The target was a bacterial four-helix bundle protein.

Target sequence: MIGDNIAERLVDVAARTIRAASALPRTAAGKHIADQLLRCGTAPGACYEEARGAESRRDFVHKLGIARKEMHEARYWLRVAVRAGLFESSLLSGLLQELDELSAILGKSVLTARTNSKQAPG

The site ran mainly along two helical stretches of the target, A7 to S22 and D35 to R52. Small and nonpolar residues, including V11, A15, I18, L38, G45 and A46, offered a surface for packing. Around them lay acidic E8, D12, E49 and E50 and basic R9, R16 and R19. The starting binder was a 65-residue minibinder that met this site mostly through its second and third helices.

Starting binder: MSLIERVRQLVAAAAEALGMNEEQKRRLERIGLFLARKAEAGRLTGEQRRRFRRLLRILSRFERQ

Co-folded model of the target and the binder:
């Protein structure tokens, strides 16, 4: 299925986000950011799996929107961690880039679904 | 132990160690089982297999007891 590569990449995002969250200091700020990252870093993959089982095109678009919202939140909290001096920006640059790429891919999927355009299948 | 059972075990360990709530745990389990099912079916590509191994390695760190 075409979406399998996207789904797998979102699992990898979740894994890398968990690693980042577990490395944050156990200060009040570190704990708060880690909790947010654990929520929003694992949600996009789960939401995408729900979208793949959507009951309608409208439901599919809605669930992809939720996945993108969660990815934007993950990006936000990762950037907060960098700006607060809790992470070196170079350690997170690859994860941030992947989040941006996947959000763009999902945005294109939403646009395609709204136009009811079909891929040219065999 | 099947990969399905292994992923569930690892997710439970990570959830406990990290203080995950039930929604966080269920989300992690869902995405982990997606890859485990593909692995059991022999359907992971080289890239996907590497990413699955990364997930397992990260989660395994929480089983240190």
């Amino acid at each position: 299925m075409i979406g399998d590569n996207i789904a797998e990449r979102l699992v990898d995002v979740a894994a890398r986000t968990i690693r980042a969250a577990s490395a944050l200091p156990r200060t009040a700020a570190g704990k708060h950011i880690a909790d947010q990252l654990l929520r929003c870093g694992t949600a996009p993959g789960a939401c995408y799996e729900e979208a793949r089982g959507a009951e309608s095109r409208r439901d599919f678009v809605h669930k992809l929107g939720i996945a993108r919202k969660e990815m934007h939140e993950a990006r936000y909290w990762l950037r907060v961690a960098v700006r607060a001096g809790l992470f070196e920006s170079s350690l997170l640059s690859g994860l941030l880039q992947e989040l941006d790429e996947l959000s763009a891919i999902l945005g294109k999927s939403v646009l395609t679904a709204r136009t009811n355009s079909k891929q040219a299948p065999g | 132990m099947s990969l399905i059972e292994r992923v569930r075990q690892l997710v439970a360990a990570a959830a406990e160690a990290l203080g995950m709530n039930e929604e966080q745990k269920r989300r992690l389990e869902r995405i982990g089982l997606f890859l485990a099912r593909k692995a059991e079916a022999g359907r992971l590509t080289g890239e996907q297999r590497r990413r699955f191994r990364r997930l397992l390695r990260i989660l395994s760190r929480f089983e240190r007891q």

All effects described here were judged from the interfaces of computed structures, and neither structures nor outcomes were measured. Each variant was built on the best design so far and compared with it.

## Variant 1: R27N

R27, in the binder's second helix, rested against target A43 and A46. With asparagine there, the design ranked better, and R27N was carried forward. N27 touched target T42 and A46, and neighbouring binder L28 also gained contact with T42. The shorter side chain may have let the helix settle more closely against these small residues.

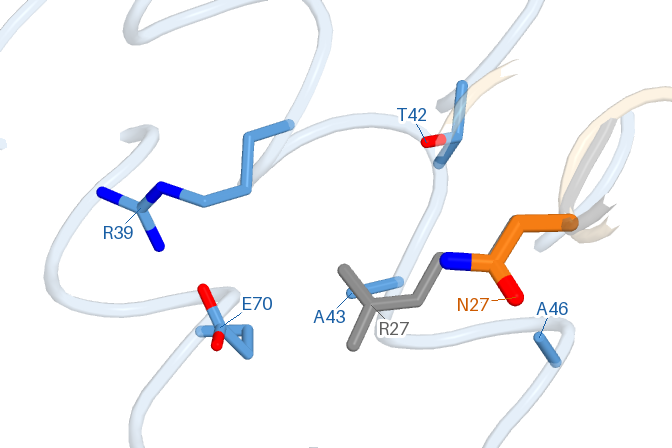
R27N near target T42, A43 and A46, with the old side chain in gray, the new one in orange and target residues in blue. Here and below, any dashes link polar atoms that lie close in one sampled model; the text goes by what most predictions agree on, which may be fewer bonds.

## Variant 2: L55I

Binder L55, in the third helix, lay against target A15. Changing it to isoleucine was predicted to weaken binding greatly, and the variant could not be placed reliably on the target. Isoleucine is as large as leucine but branches nearer the backbone, which may have suited neither the helix nor the fit against alanine.

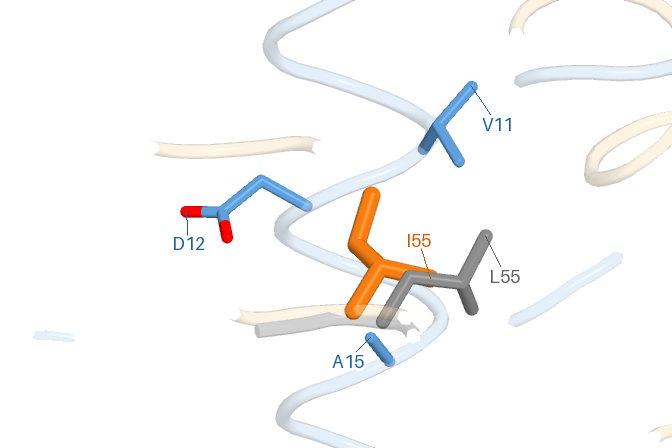
L55I beside target V11, D12 and A15.

## Variant 3: R51E/L55Q

Both substitutions fell in the third helix, where R51 contacted target R9 and D12, and L55 met target A15. The pair ranked far worse and gave no dependable binding arrangement. An acid near target D12 and a polar group at a nonpolar contact were both plausible causes.

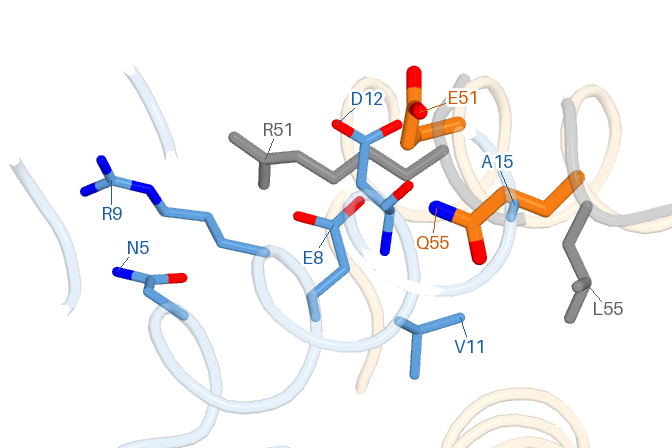
R51E/L55Q with target E8, R9, D12 and A15.

## Variant 4: R51E

Here binder R51, next to target R9 and D12, became glutamate on its own. This was expected to reduce affinity sharply, and the binder's position was uncertain. Although arginine had sat near the like charge of target R9, acidic E8 and D12 were also close and would probably have repelled glutamate.

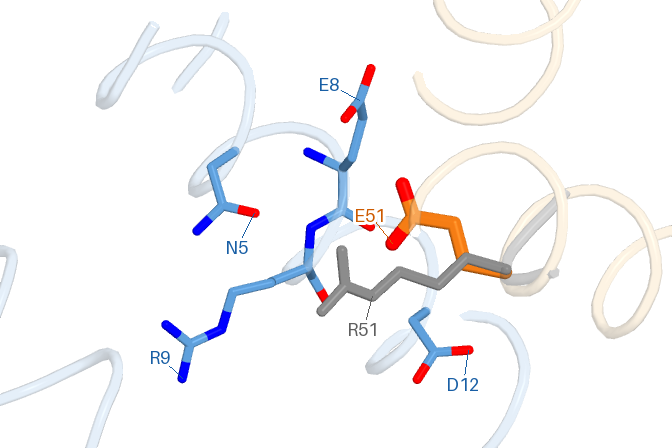
R51E laid onto the earlier design's pose, near target E8, R9 and D12.

## Variant 5: I31V/R61L

I31, in the second helix, nestled against target V11, G45 and A46, while R61, in the third, had no consistent partner. The variant was inferior by the score. V31 still reached target V11 and G45 but lost A46, and L61 made no lasting contact. Binder R30 gained a contact with target E49. The smaller valine probably filled the nonpolar surface less well, though R61L could have contributed.

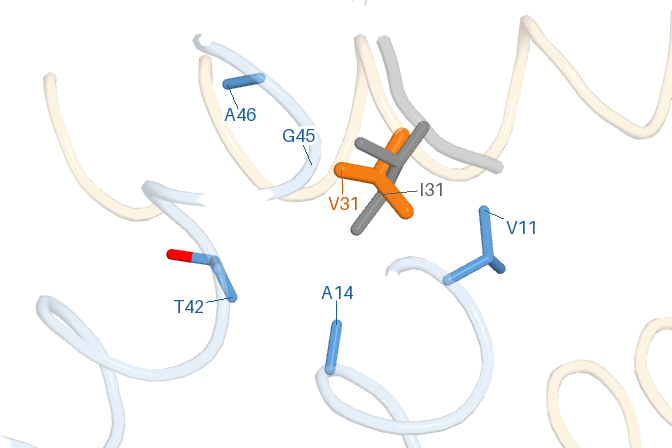
I31V among target V11, G45 and A46.

## Variant 6: L35V/R54Q

In the second helix, L35 touched target E8 and V11. In the third, R54 formed a salt bridge with target D12, leaned on R16 and lay near R19. The double substitution was predicted to bind more weakly, with no trustworthy placement on the target. Reduced packing or loss of the salt bridge may have outweighed any relief from the nearby positive charges.

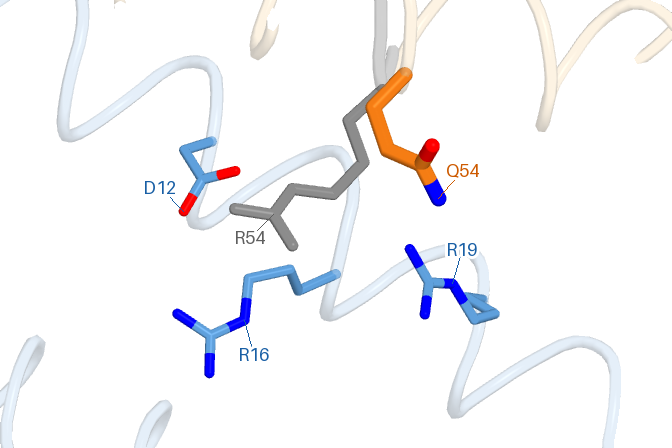
R54Q with target D12, R16 and R19.

## Variant 7: Q48N

Q48, in the binder's third helix, lay against target E8 and hydrogen-bonded to it. Shortening it to asparagine gave a design that ranked far better, and Q48N was kept. N48 made the same interactions with E8, while binder R30 lost its contact with target A46. These contacts did not explain so large a gain, although a shorter amide may lose less freedom on binding.

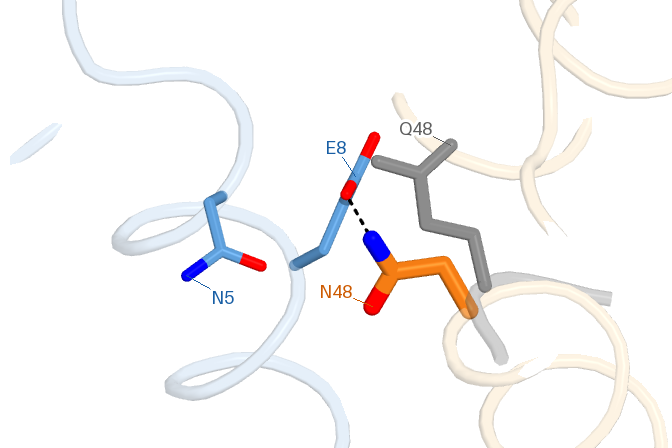
Q48N beside target N5 and E8.

## Variant 8: L44E/F62S

L44, in a binder loop, only grazed target E8, whereas F62, in the third helix, covered target I18 and S22. The result was expected to be a much weaker binder, and no convincing complex emerged. Serine probably could not replace the ring's nonpolar packing, and glutamate may have been repelled by target E8, but the two effects were not separated.

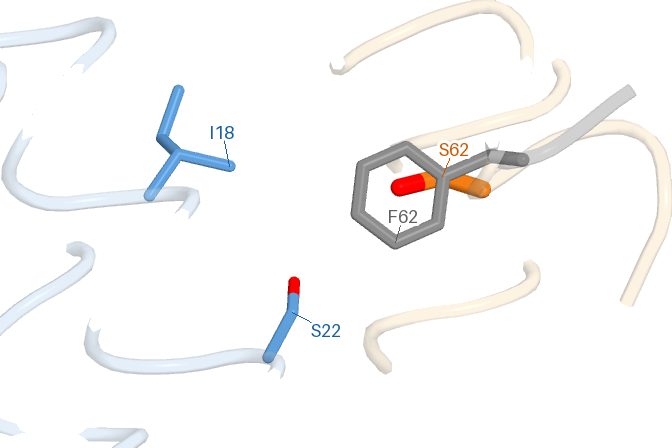
F62S next to target I18 and S22.

## Variant 9: N27M/R51N

Binder N27 sat against target T42 and A46, and binder R51 against target R9 and D12. Replacing them with methionine and asparagine ranked far worse and left the binding mode unresolved. The earlier R51E result made the loss of arginine a reasonable suspect, without clearing methionine.

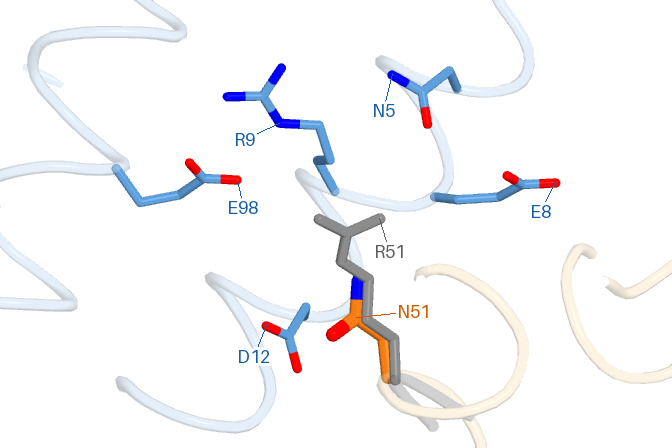
R51N laid onto the earlier design's pose, with target E8, R9 and D12.

## Variant 10: L18V/I58F

L18, in the first helix, contacted target S22 and L38, and I58, in the third, contacted target A15 and R19. Predicted binding fell steeply, and the binder had no reliable position. Valine may have left a gap, or phenylalanine may have been too bulky where the helices approached each other.

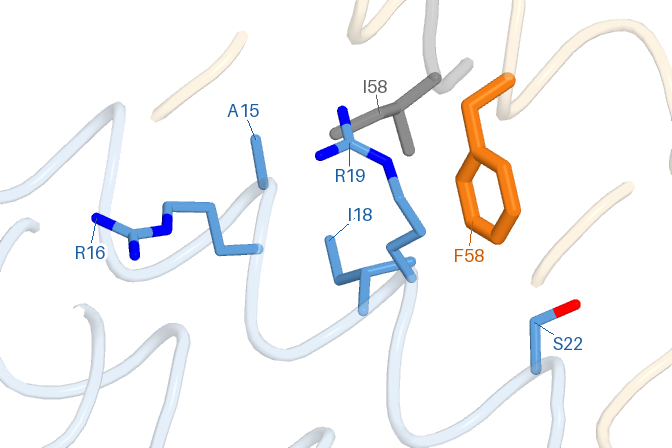
I58F near target A15, I18 and R19.

## Variant 11: K38F

K38, in the second helix, formed salt bridges with target D4 and E8 and also rested on E8. Phenylalanine here was far inferior by the score. F38 touched only target D4. Elsewhere, binder Q24 gained hydrogen bonding to target D35, and binder R30 regained target A46. A bulky nonpolar ring may have been a poor neighbour for these acids, which favor water or polar partners.

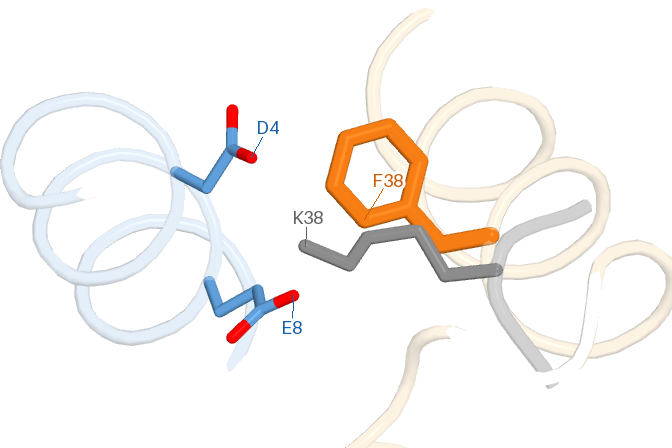
K38F beside target D4 and E8.

## Variant 12: R51N/I58V

This variant shortened two third-helix residues: R51, which met target R9 and D12, and I58, which met target A15 and R19. It was predicted to bind far more weakly, and its new contacts could not be read with confidence. Removing R51 was again a likely cause, leaving the effect of valine unknown.

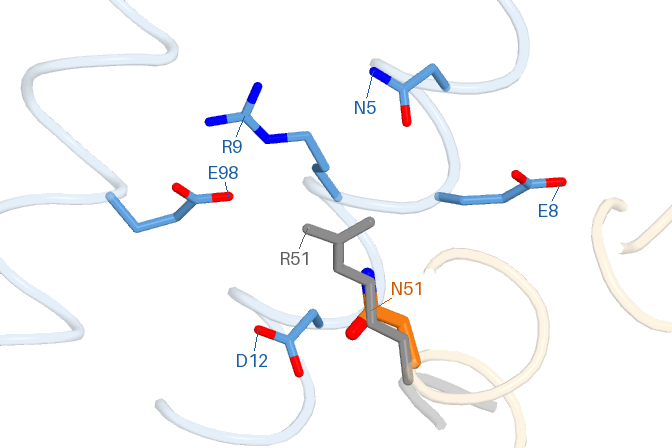
R51N near target N5, E8, R9 and D12.

## Variant 13: R51Q

Glutamine replaced binder R51, beside target R9 and D12, with no other change. The design ranked far worse and lacked a well-defined position on the target. Because glutamine is neutral, repulsion of an introduced acid could not be the whole story at this position. Arginine's reach, its positive charge near target E8 and D12, or both seemed to matter.

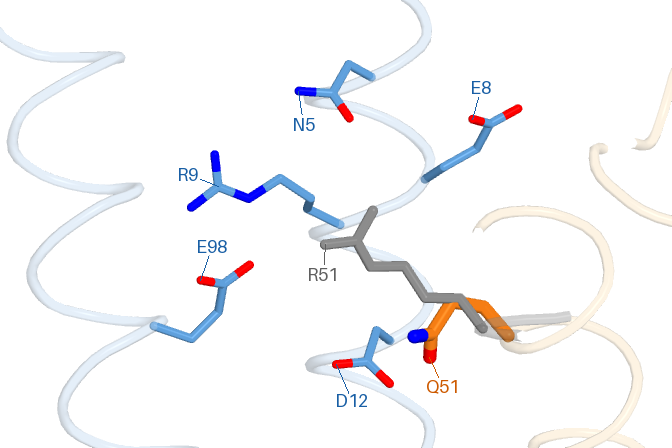
R51Q with target E8, R9 and D12.

## Variant 14: R30I/E47R

R30, in the second helix, made a salt bridge with target E50, while E47, in the third, had no persistent target contact. Together the substitutions were expected to enhance affinity, and both were carried forward.

I30 gave up the salt bridge and lay against target A46 and E49, while R47 still had no steady partner. Binder M20 gained packing against target I18 and L38, and binder Q24 gained a hydrogen bond to the backbone of target D35. Meanwhile, target E8 lost its packing with binder K38 and its hydrogen bond with binder N48. Broader nonpolar contact may have driven the gain, or R47 may have complemented the target's acids from a distance. Neither substitution was tested alone.

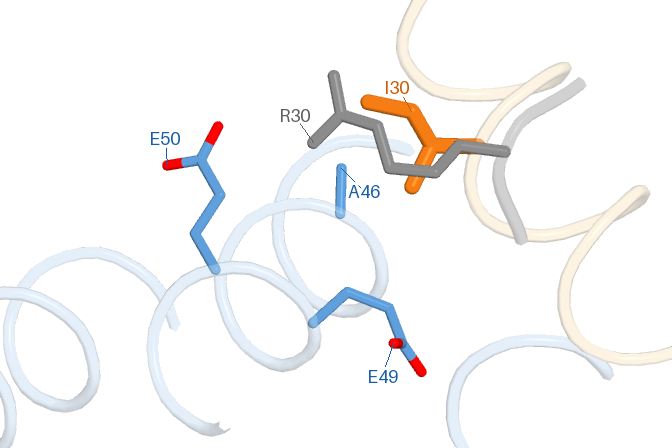
R30I beside target A46, E49 and E50.

## Variant 15: N48D

Binder N48 now hydrogen-bonded to target N5 and touched both N5 and E8. Aspartate left the ranking essentially unchanged, so asparagine stayed. D48 preserved those contacts while bringing a negative charge close to target E8. Its similar size and hydrogen bonding apparently mattered more than that charge.

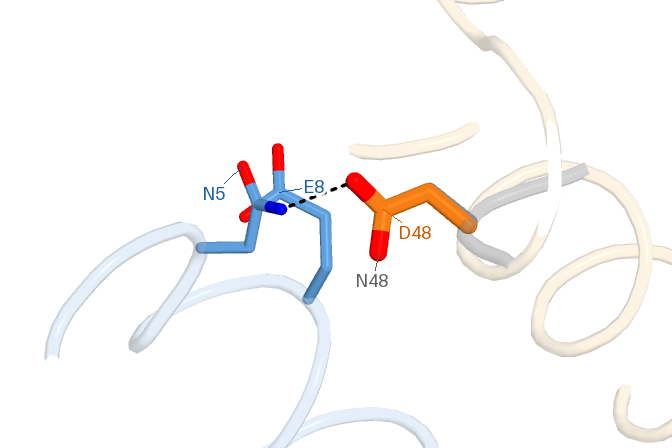
N48D with target N5 and E8.

## Variant 16: Q24Y/L28W

In the second helix, Q24 hydrogen-bonded to target D35 and lay against L38 and R39, while L28 contacted target I18 and T42. Installing aromatic residues at both positions was expected to reduce affinity greatly. No credible bound arrangement was found. The rings may have crowded the interface, and tyrosine may also have disrupted the bonding to target D35.

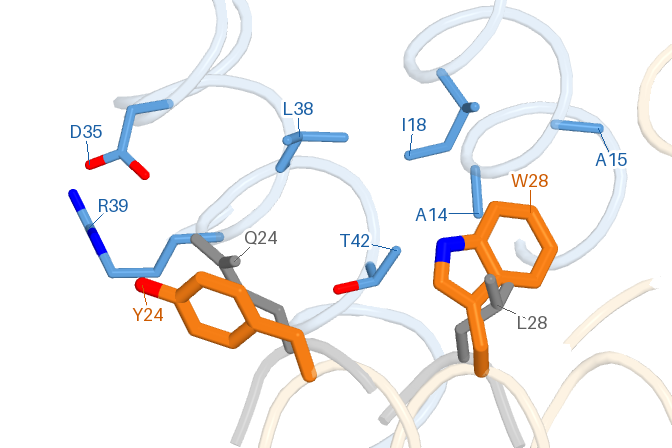
Q24Y/L28W among target I18, D35, L38, R39 and T42.

## Variant 17: F34M

F34, in the second helix, spread across target A7, E8 and E49. The methionine variant ranked about the same and was not adopted. M34 retained target A7 and E49 but lost E8. Binder R26 gained a salt bridge with target E50, and binder K38 came near the like charge of target R52. A flexible nonpolar chain seemed an adequate substitute for the ring.

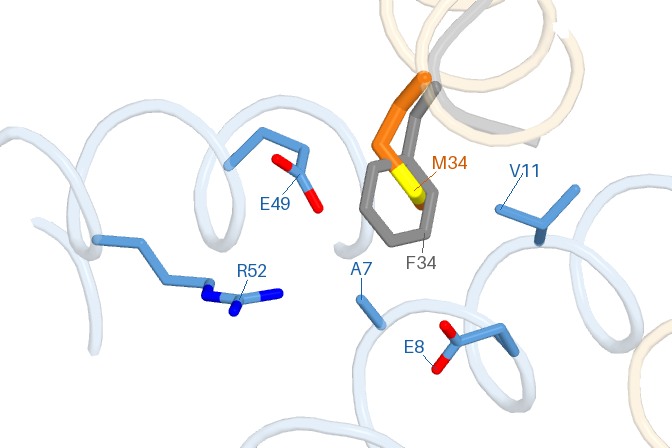
F34M near target A7, E8, E49 and R52.

## Variant 18: K38E

This substitution reversed the charge of binder K38, which at this stage formed a salt bridge only with target E8. Predicted binding hardly changed, and lysine was retained. E38 sat near the like charge of E8, suggesting that the bridge contributed little in this design. The earlier penalty for phenylalanine may therefore have reflected its bulk and nonpolar character, or the more extensive contacts K38 made at that time.

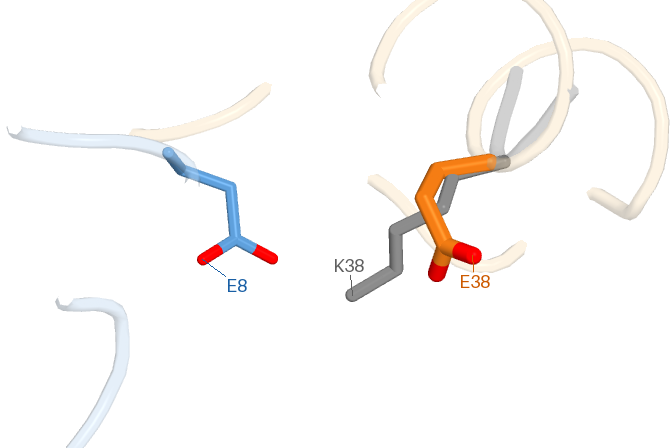
K38E beside target E8.

## Variant 19: F34Y/R57L

Binder F34 touched target A7, E8 and E49, and R57, in the third helix, lay near the like charge of target R19. The pair was comparable by the score to the best design so far and was not kept. Y34 retained the packing, extended it to target R52 and hydrogen-bonded to target E8 and R52, while L57 had no regular contact. The new bonds may only have repaid the cost of taking polar groups out of water.

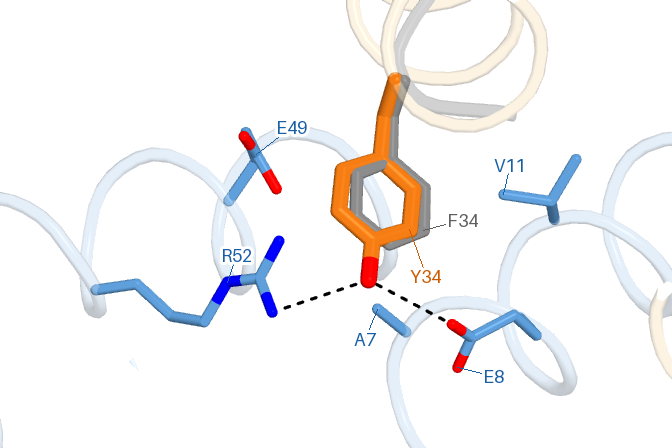
F34Y with target A7, E8, E49 and R52.

## The final design and what this target wants

The best design overall was variant 14, which carried R27N/R30I/E47R/Q48N. It ranked far better than the starting binder, and its interface was predicted with confidence.

Final binder: MSLIERVRQLVAAAAEALGMNEEQKRNLEIIGLFLARKAEAGRLTGRNRRRFRRLLRILSRFERQ

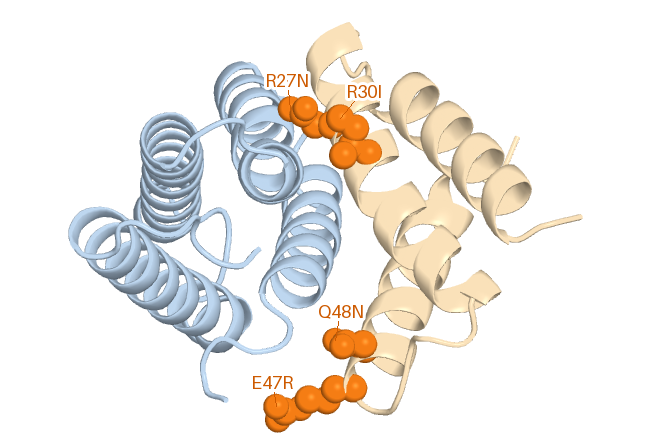
The whole final complex, with the target in pale blue, the binder in pale orange and side chains that differ from the start as orange spheres.

The predictions favored closely fitted nonpolar side chains across the site: binder I31 and L35 at target V11, L55 and I58 at target A15, M20, L28 and F62 at target I18, and L18 at target L38. The clearest evidence was for leucine at 55, where even isoleucine was very costly. The others were changed only in pairs or, for M20, not at all.

Among the binder's polar positions, the predictions favored arginine at 51, near target E8 and D12, and compact asparagines at 27 and 48, with aspartate tolerated at 48. Binder Q24 and R54 supplied partners for target D35 and D12, and isoleucine at 30 was favored together with arginine at 47. Binder position 34 accepted phenylalanine, methionine or, alongside R57L, tyrosine, and position 38 accepted either charge in the final design.

The changes to avoid, by these predictions, were replacing binder R51, branching near the backbone at 55 and putting phenylalanine at 38. The paired substitutions also argued, less directly, against shrinking the nonpolar contact residues or introducing large rings at 24, 28 and 58.